Scientist: The target is a ribosomal protein eL8/eL30/eS12/Gadd45 domain-containing protein from Petrosaviidae.

Its sequence is: MVVSKKTKKTQESINNRLALVMKSGKYTLGYKTVLRSLRGSKSKLIIISNNCPPLRKSEIEYYAMLSKVGVHHFNGNNVDLGTACGKYFRVCCLSIIDPGDSDIIKSIPGDQ

The starting nanobody is: QVKLEESGGGLVQAGGSLRLSCAASERSDRIGIVAWFRQAPGAEREFVAVILWLGGRTYYADSVKGRFTISRDNAKVTVYLQMNNLKREDTAVYFCAVKLPDRSTSSGELFNYWGQGTQVTVSS

Predicted complex (target, then binder):
Amino acid sequence: MVVSKKTKKTQESINNRLALVMKSGKYTLGYKTVLRSLRGSKSKLIIISNNCPPLRKSEIEYYAMLSKVGVHHFNGNNVDLGTACGKYFRVCCLSIIDPGDSDIIKSIPGDQ
Amino acid sequence: QVKLEESGGGLVQAGGSLRLSCAASERSDRIGIVAWFRQAPGAEREFVAVILWLGGRTYYADSVKGRFTISRDNAKVTVYLQMNNLKREDTAVYFCAVKLPDRSTSSGELFNYWGQGTQVTVSS
Repeated sequence: MVVSKKTKKTQESINNRLALVMKSGKYTLGYKTVLRSLRGSKSKLIIISNNCPPLRKSEIEYYAMLSKVGVHHFNGNNVDLGTACGKYFRVCCLSIIDPGDSDIIKSIPGDQ
Repeated sequence: QVKLEESGGGLVQAGGSLRLSCAASERSDRIGIVAWFRQAPGAEREFVAVILWLGGRTYYADSVKGRFTISRDNAKVTVYLQMNNLKREDTAVYFCAVKLPDRSTSSGELFNYWGQGTQVTVSS
């Protein structure tokens, strides 16, 4: 895997903000819990890996659109996103319910 | 309450093209997601393509990417599947399915309504 200097710096910034959410905020990981979070109007931001299956991705985006919740398409697969969350398992998508001390919602362009 | 009518299926030679249509009775402002699925004899139904009605974003199965195009006509409340460079492996019954914004589904199913299907047969 080759990461340019600019891409690496941008990804590290997102990873740092996401790590702070994991430490200080509220979130849920995985397809079913993300949908539940969206349907319950709890979600503030959705992040989806680049290899999330198309039908699953479209469903998440549909509910996010209804709830007026931004969706960020992560520049990495479900292994990369899992690592960014500090997890030992693959994460295809996640919902941020409370960013805690992180400015991730304010800094992600898709929501602005 | 939504009736789905697929059309456009038929027999076509490998390398050929077909355009499927799925007409819905529901108004466009009440449609959330429309998808095409297909099922070959003895196989599980498989995802082909999906369009989000609002915004028009589309996604495809890897097996059809670059060959099939899903599109919509808001005025006719119709979804199309343009199928180019058809292969024998594309032979199946094709179904359209609709998710409505106001309707829950039972037991974890995404789609509220399904069409009866239209046969596509690709000869070599």

Colleague: Every structure and every effect on binding here comes from computational prediction, not from measurement.

Scientist: Does the binder's L54Q/K99W variant hold the target more tightly than the starting design?

Colleague: Yes, it is predicted to bind more tightly, and it becomes the parent. In CDR2, Q54 rests against target M65 as leucine did. In CDR3, K99 touched target Y62 and hydrogen-bonded to Y63, whereas W99 lies against both tyrosines and E59. A broad ring plausibly suits this aromatic patch, though either change could be responsible.

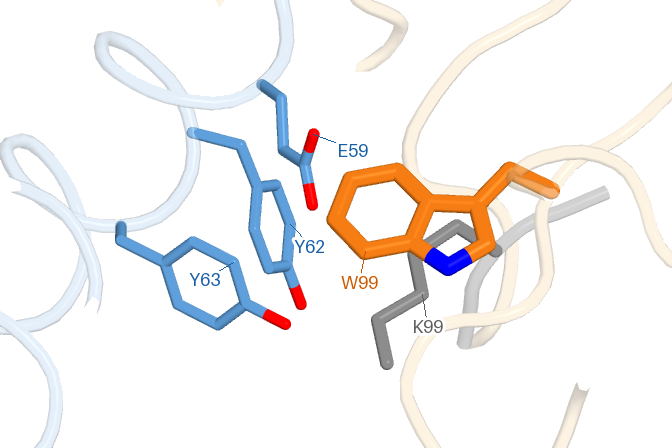
K99W beside target E59, Y62 and Y63, with the old side chain gray, the new one orange and target residues blue. These views use one predicted model apiece and draw its polar contacts as dashes; the description keeps to bonds found in a majority of the models.

Scientist: What is the predicted consequence of Y59F?

Colleague: Decline. The CDR2 ring still meets target P54, K57 and E61, and adds S58, but without the hydroxyl its hydrogen bond to E61 disappears. That bond seems worth more than the extra packing.

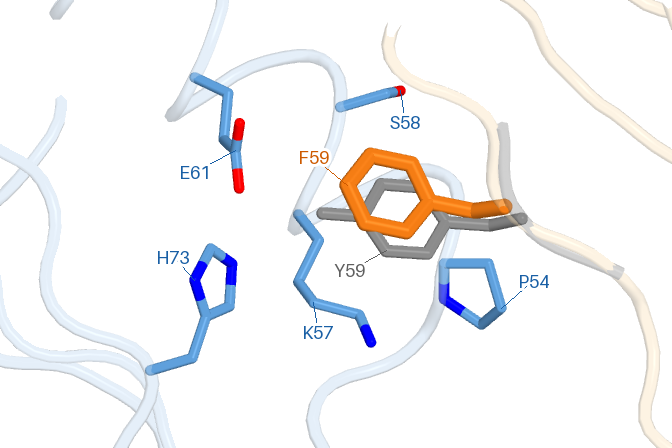
Y59F with target P54, K57, S58, E61 and H73.

Scientist: Is binding stronger or weaker with G55S/L110I?

Colleague: Weaker, in the prediction. Binder position 55 loses its faint touch on target M65, and I110 in CDR3 only grazes target E59, where leucine packed. Branching nearer the backbone may fit poorly there, but the serine could also contribute.

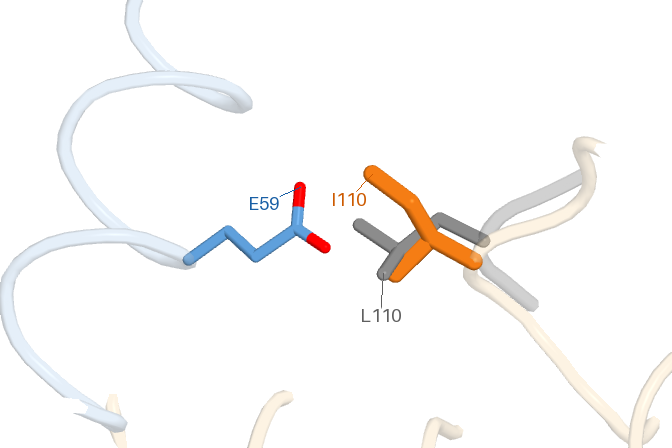
L110I beside target E59.

Scientist: What does S107F do to the interaction?

Colleague: Nothing notable; the modelled interaction holds, and the parent stays. Neither side chain at this CDR3 position makes a lasting contact with the target.

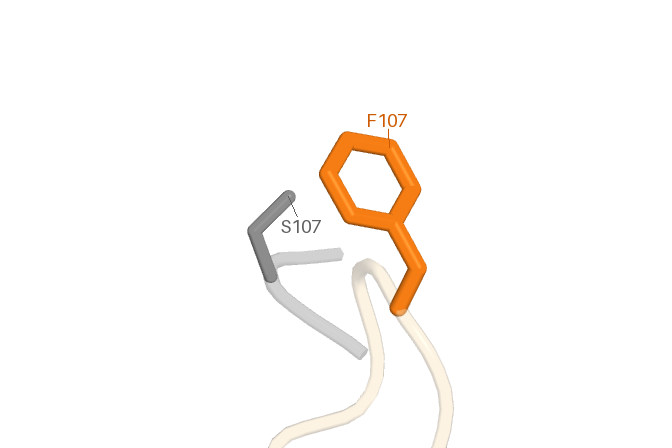
S107F, with the old binder overlaid on the new pose and no target residue near enough to draw.

Scientist: Would Y59H/W99V lose grip on the target?

Colleague: Yes, its predicted grip loosens sharply. No reliable bound arrangement emerges, so the new contacts are unknown. The variant replaces both the tyrosine bonded to target E61 and the tryptophan covering target Y62 and Y63, and either loss might matter.

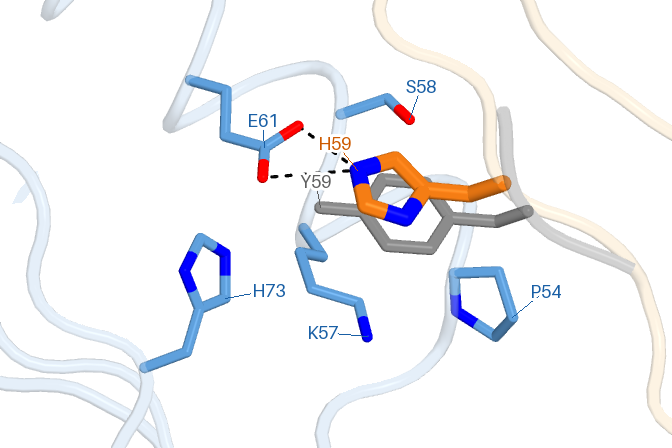
Y59H with target P54, K57, S58, E61 and H73.

Scientist: Should we expect L52S/R57Y to bind less well than the parent?

Colleague: Yes, much weaker binding is expected, and the binder cannot be placed with confidence. In the parent's CDR2, L52 lies against target E61 and Y62, while R57 forms a salt bridge with E61. Serine offers less packing surface and tyrosine has no positive charge, so both are suspects.

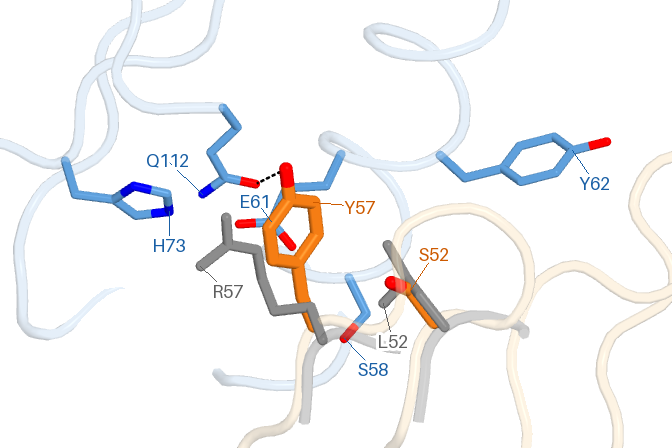
L52S/R57Y with target S58, E61, Y62, H73 and Q112.

Scientist: Does R57K/P101L bind more tightly?

Colleague: No, computed binding is far weaker, with no dependable structure to inspect. Lysine keeps the charge but may not reproduce arginine's geometry at target E61. Alternatively, replacing the rigid P101, which sits against target Y62, may disturb CDR3.

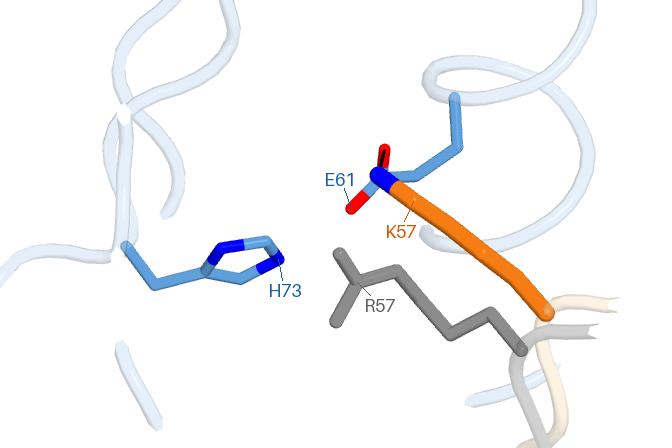
R57K beside target E61 and H73.

Scientist: Give me a verdict on the predicted effect of Y59N/L110M.

Colleague: None. N59 packs less extensively than tyrosine, but hydrogen-bonds to target E61 and S58. M110 keeps leucine's contact with target E59, although binder W99 loses its own. Both replacements seem to preserve what matters, without improving enough to be carried forward.

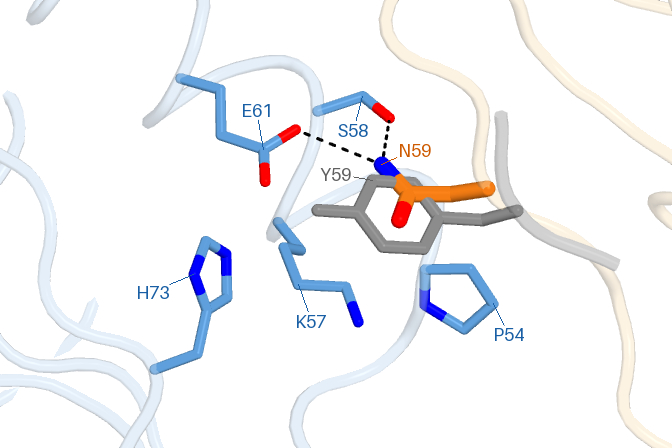
Y59N with target P54, K57, S58, E61 and H73.

Scientist: Which word fits G55I, stronger or weaker?

Colleague: Stronger, as modelled, and this is the new parent. Like glycine, the CDR2 isoleucine only brushes target M65. A hydrophobic side chain is a reasonable neighbor for methionine, but the contacts do not explain the gain.

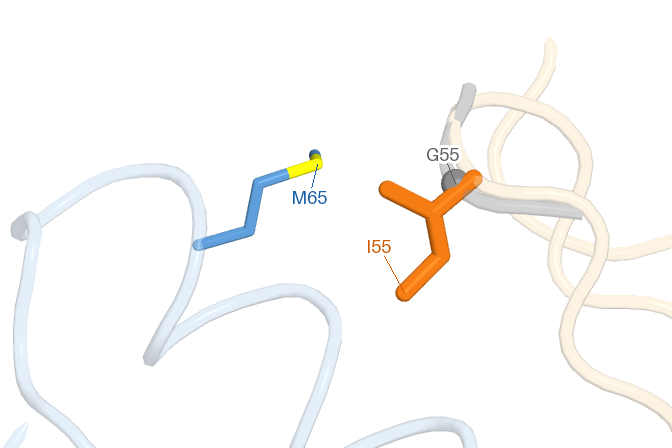
G55I beside target M65.

Scientist: How does R103A affect the interaction?

Colleague: It is predicted to hold about as before, so the parent keeps arginine. Neither residue at this CDR3 site steadily engages the target. Binder I55 settles against target M65, without evident benefit.

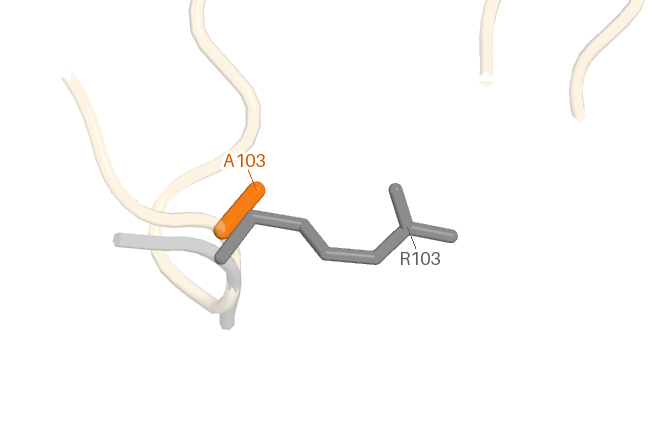
R103A, with no target residue close enough to show.

Scientist: If Y59Q were made, would its grip loosen?

Colleague: Yes, according to the prediction. Glutamine still contacts target P54 and K57, but its hydrogen bond goes to S58 instead of E61. Taken with the phenylalanine and asparagine variants, this suggests that the bond to target E61 matters more than polarity alone.

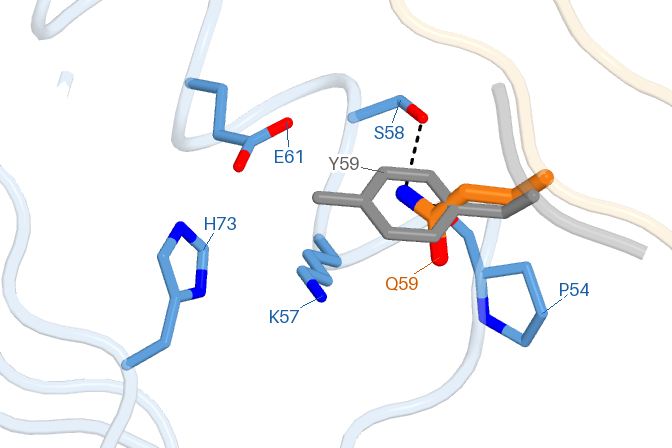
Y59Q with target P54, K57, S58, E61 and H73.

Scientist: Would you anticipate poorer binding from Q54K/F111W?

Colleague: Yes, far poorer binding is predicted, and the complex has no trustworthy geometry. The parent's Q54 meets target M65, and its CDR3 residue F111 meets target L55. A charge beside methionine or a bulkier ring beside leucine could be unwelcome; this pair cannot distinguish them.

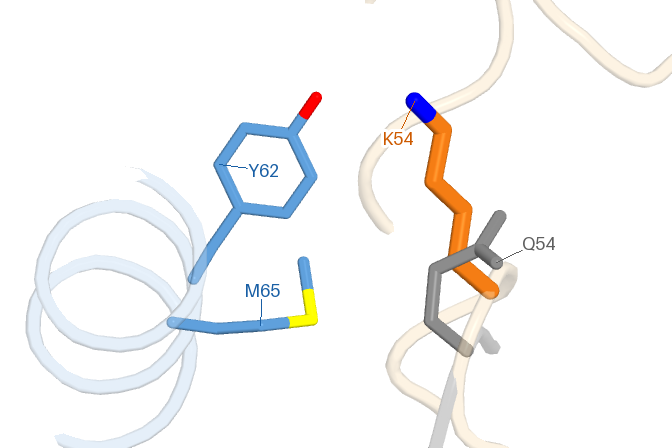
Q54K beside target Y62 and M65.

Scientist: Is I33V/R57V a tighter binder than the parent?

Colleague: No, it is computed to be much weaker. The shortened CDR1 residue 33 nearly loses target S58. V57 scarcely reaches target E61, and arginine's salt bridges to E61 and D111 are gone. Losing that charge pairing is a likely cost, though it is not isolated here.

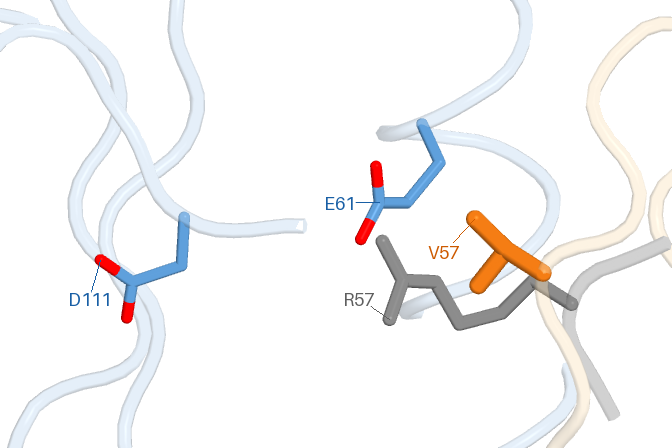
R57V beside target E61 and D111.

Scientist: How would you sum up G32E/L110D?

Colleague: A steep predicted decline. E32 in CDR1 packs against target Y62, which glycine hardly touched, but D110 loses leucine's contact with target E59. Aspartate near that glutamate may be repelled, and the acid at binder position 32 may carry its own cost.

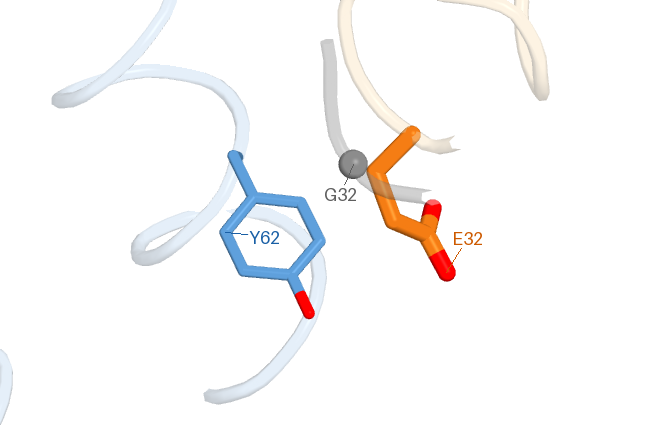
G32E beside target Y62.

Scientist: Does L52I/F111L come out stronger or weaker?

Colleague: Stronger in the prediction, making it the parent. I52 keeps target E61 and trades Y62 for S58, while the smaller L111 still meets target L55. Elsewhere, binder I55 gains packing with target M65, and binder Y59 leaves target P54. Both changes keep hydrophobic character while altering shape, so a better fit is plausible, but neither can be credited alone.

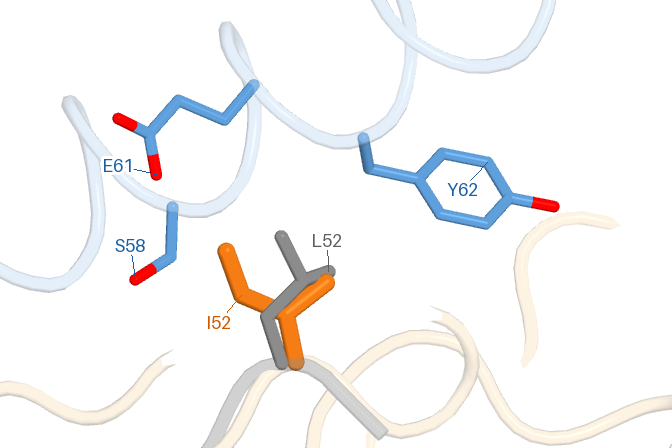
L52I with target S58, E61 and Y62.

Scientist: What happens to the interaction with R57S/L110A?

Colleague: It loosens greatly, as modelled. S57 only skims target E61, with no salt bridge, and A110 gives up leucine's packing against target L55 and E59. These small side chains appear to leave both a charged and a hydrophobic contact unfilled.

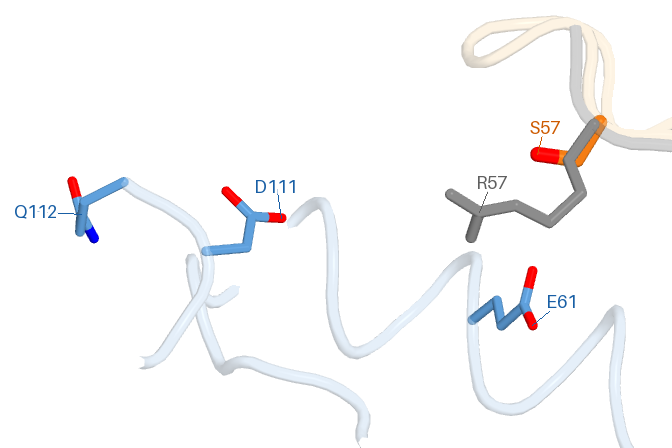
R57S with target E61, D111 and Q112.

Scientist: Would Y59G/L110V lose its hold?

Colleague: Yes, a much looser hold is expected. Glycine surrenders the parent tyrosine's hydrogen bonds to target E61 and H73, leaving a faint touch on P54. V110 contacts target Y62 and Y63 instead of L55 and E59, and binder L111 also leaves target L55. The disturbance seems to spread beyond the changed residues.

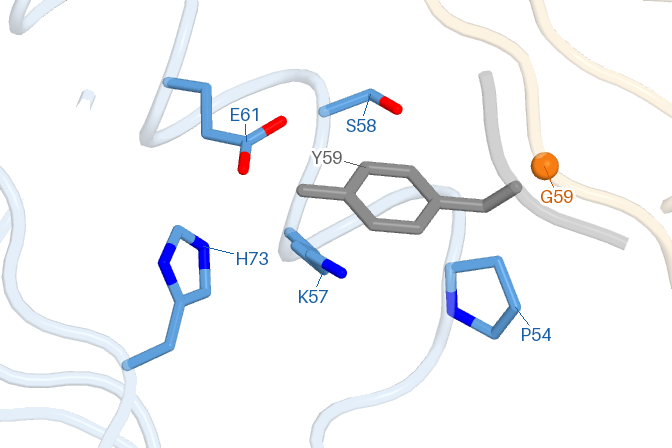
Y59G with target P54, K57, S58, E61 and H73.

Scientist: Should T105R/S107F bind less well than the parent?

Colleague: No, comparable binding is predicted, and the parent stays. CDR3 position 105 still has no steady partner. This time F107 nestles against target L35, R36, R39 and Y63, and the backbone of binder G108 hydrogen-bonds to target Y31 and E59. Why this larger interface brings no gain is unclear from the contacts.

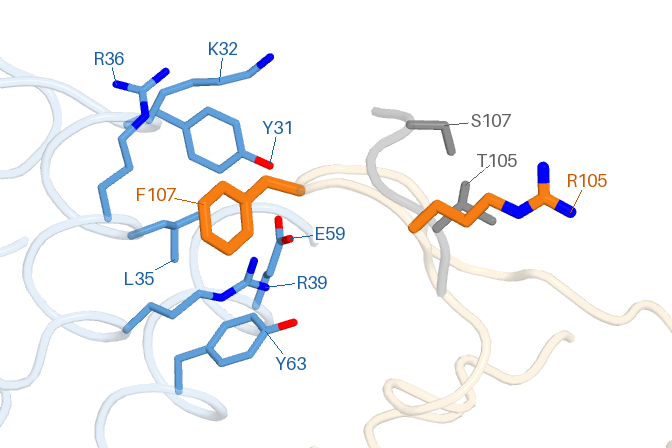
T105R/S107F near target Y31, L35, R36, R39, E59 and Y63, with the old binder overlaid on the new pose.

Scientist: Does V50G/Y59D tighten binding?

Colleague: No, predicted binding is far weaker. G50 in CDR2 loses valine's contact with target L55. D59 forms a salt bridge with target K57, but abandons the hydrogen bonds to E61 and H73. The new bridge apparently cannot repay the combined losses, and target E61 may also repel the aspartate.

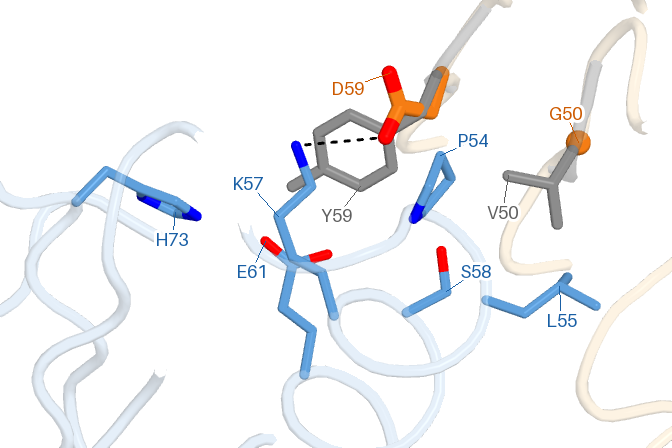
V50G/Y59D with target P54, L55, K57, S58, E61 and H73.

Scientist: Which design is best overall?

Colleague: The one carrying L52I/L54Q/G55I/K99W/F111L. It is predicted to bind far better than the start, with a confidently modelled interface.

Its sequence is: QVKLEESGGGLVQAGGSLRLSCAASERSDRIGIVAWFRQAPGAEREFVAVIIWQIGRTYYADSVKGRFTISRDNAKVTVYLQMNNLKREDTAVYFCAVWLPDRSTSSGELLNYWGQGTQVTVSS

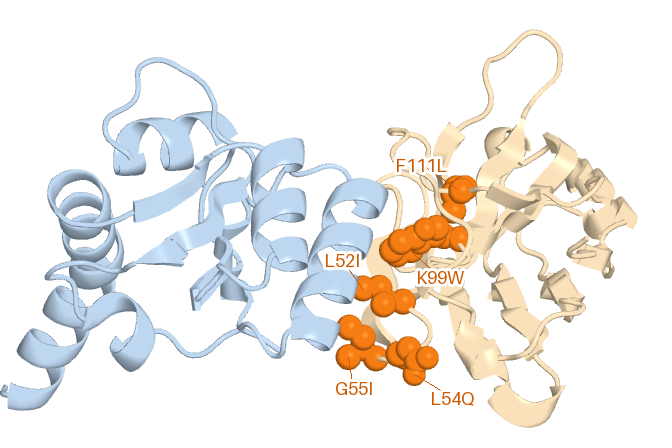
The final complex, with the target pale blue, the binder pale orange and side chains that differ from the start as orange spheres.

Scientist: So what does this target want from a binder?

Colleague: The predictions favor hydrophobic packing along the target's helical stretch from P54 to M65, with specific polar partners for its E61. Those partners are binder R57, for a salt bridge, and Y59, for a hydrogen bond. Asparagine at 59 also makes that bond and is tolerated alongside L110M. Every variant replacing R57 fares far worse, though each carries a second change.

For packing, they favor binder W99 and P101 at the target's Y62 and Y63 patch, and binder F37, F47, V50, L110 and L111 around target L55. Binder I33 and I52 cover target S58, while the uncharged Q54 and hydrophobic I55 meet target M65. Of the retained changes, only G55I shows its benefit alone; the others come in pairs.

The predictions argue against giving up the bond from binder position 59 to target E61. With less certainty, since the changes are paired, they also disfavor short, beta-branched or acidic residues at binder position 110, where leucine or methionine serves. Changes at binder positions 103, 105 and 107 offer no predicted advantage, even when they add contacts.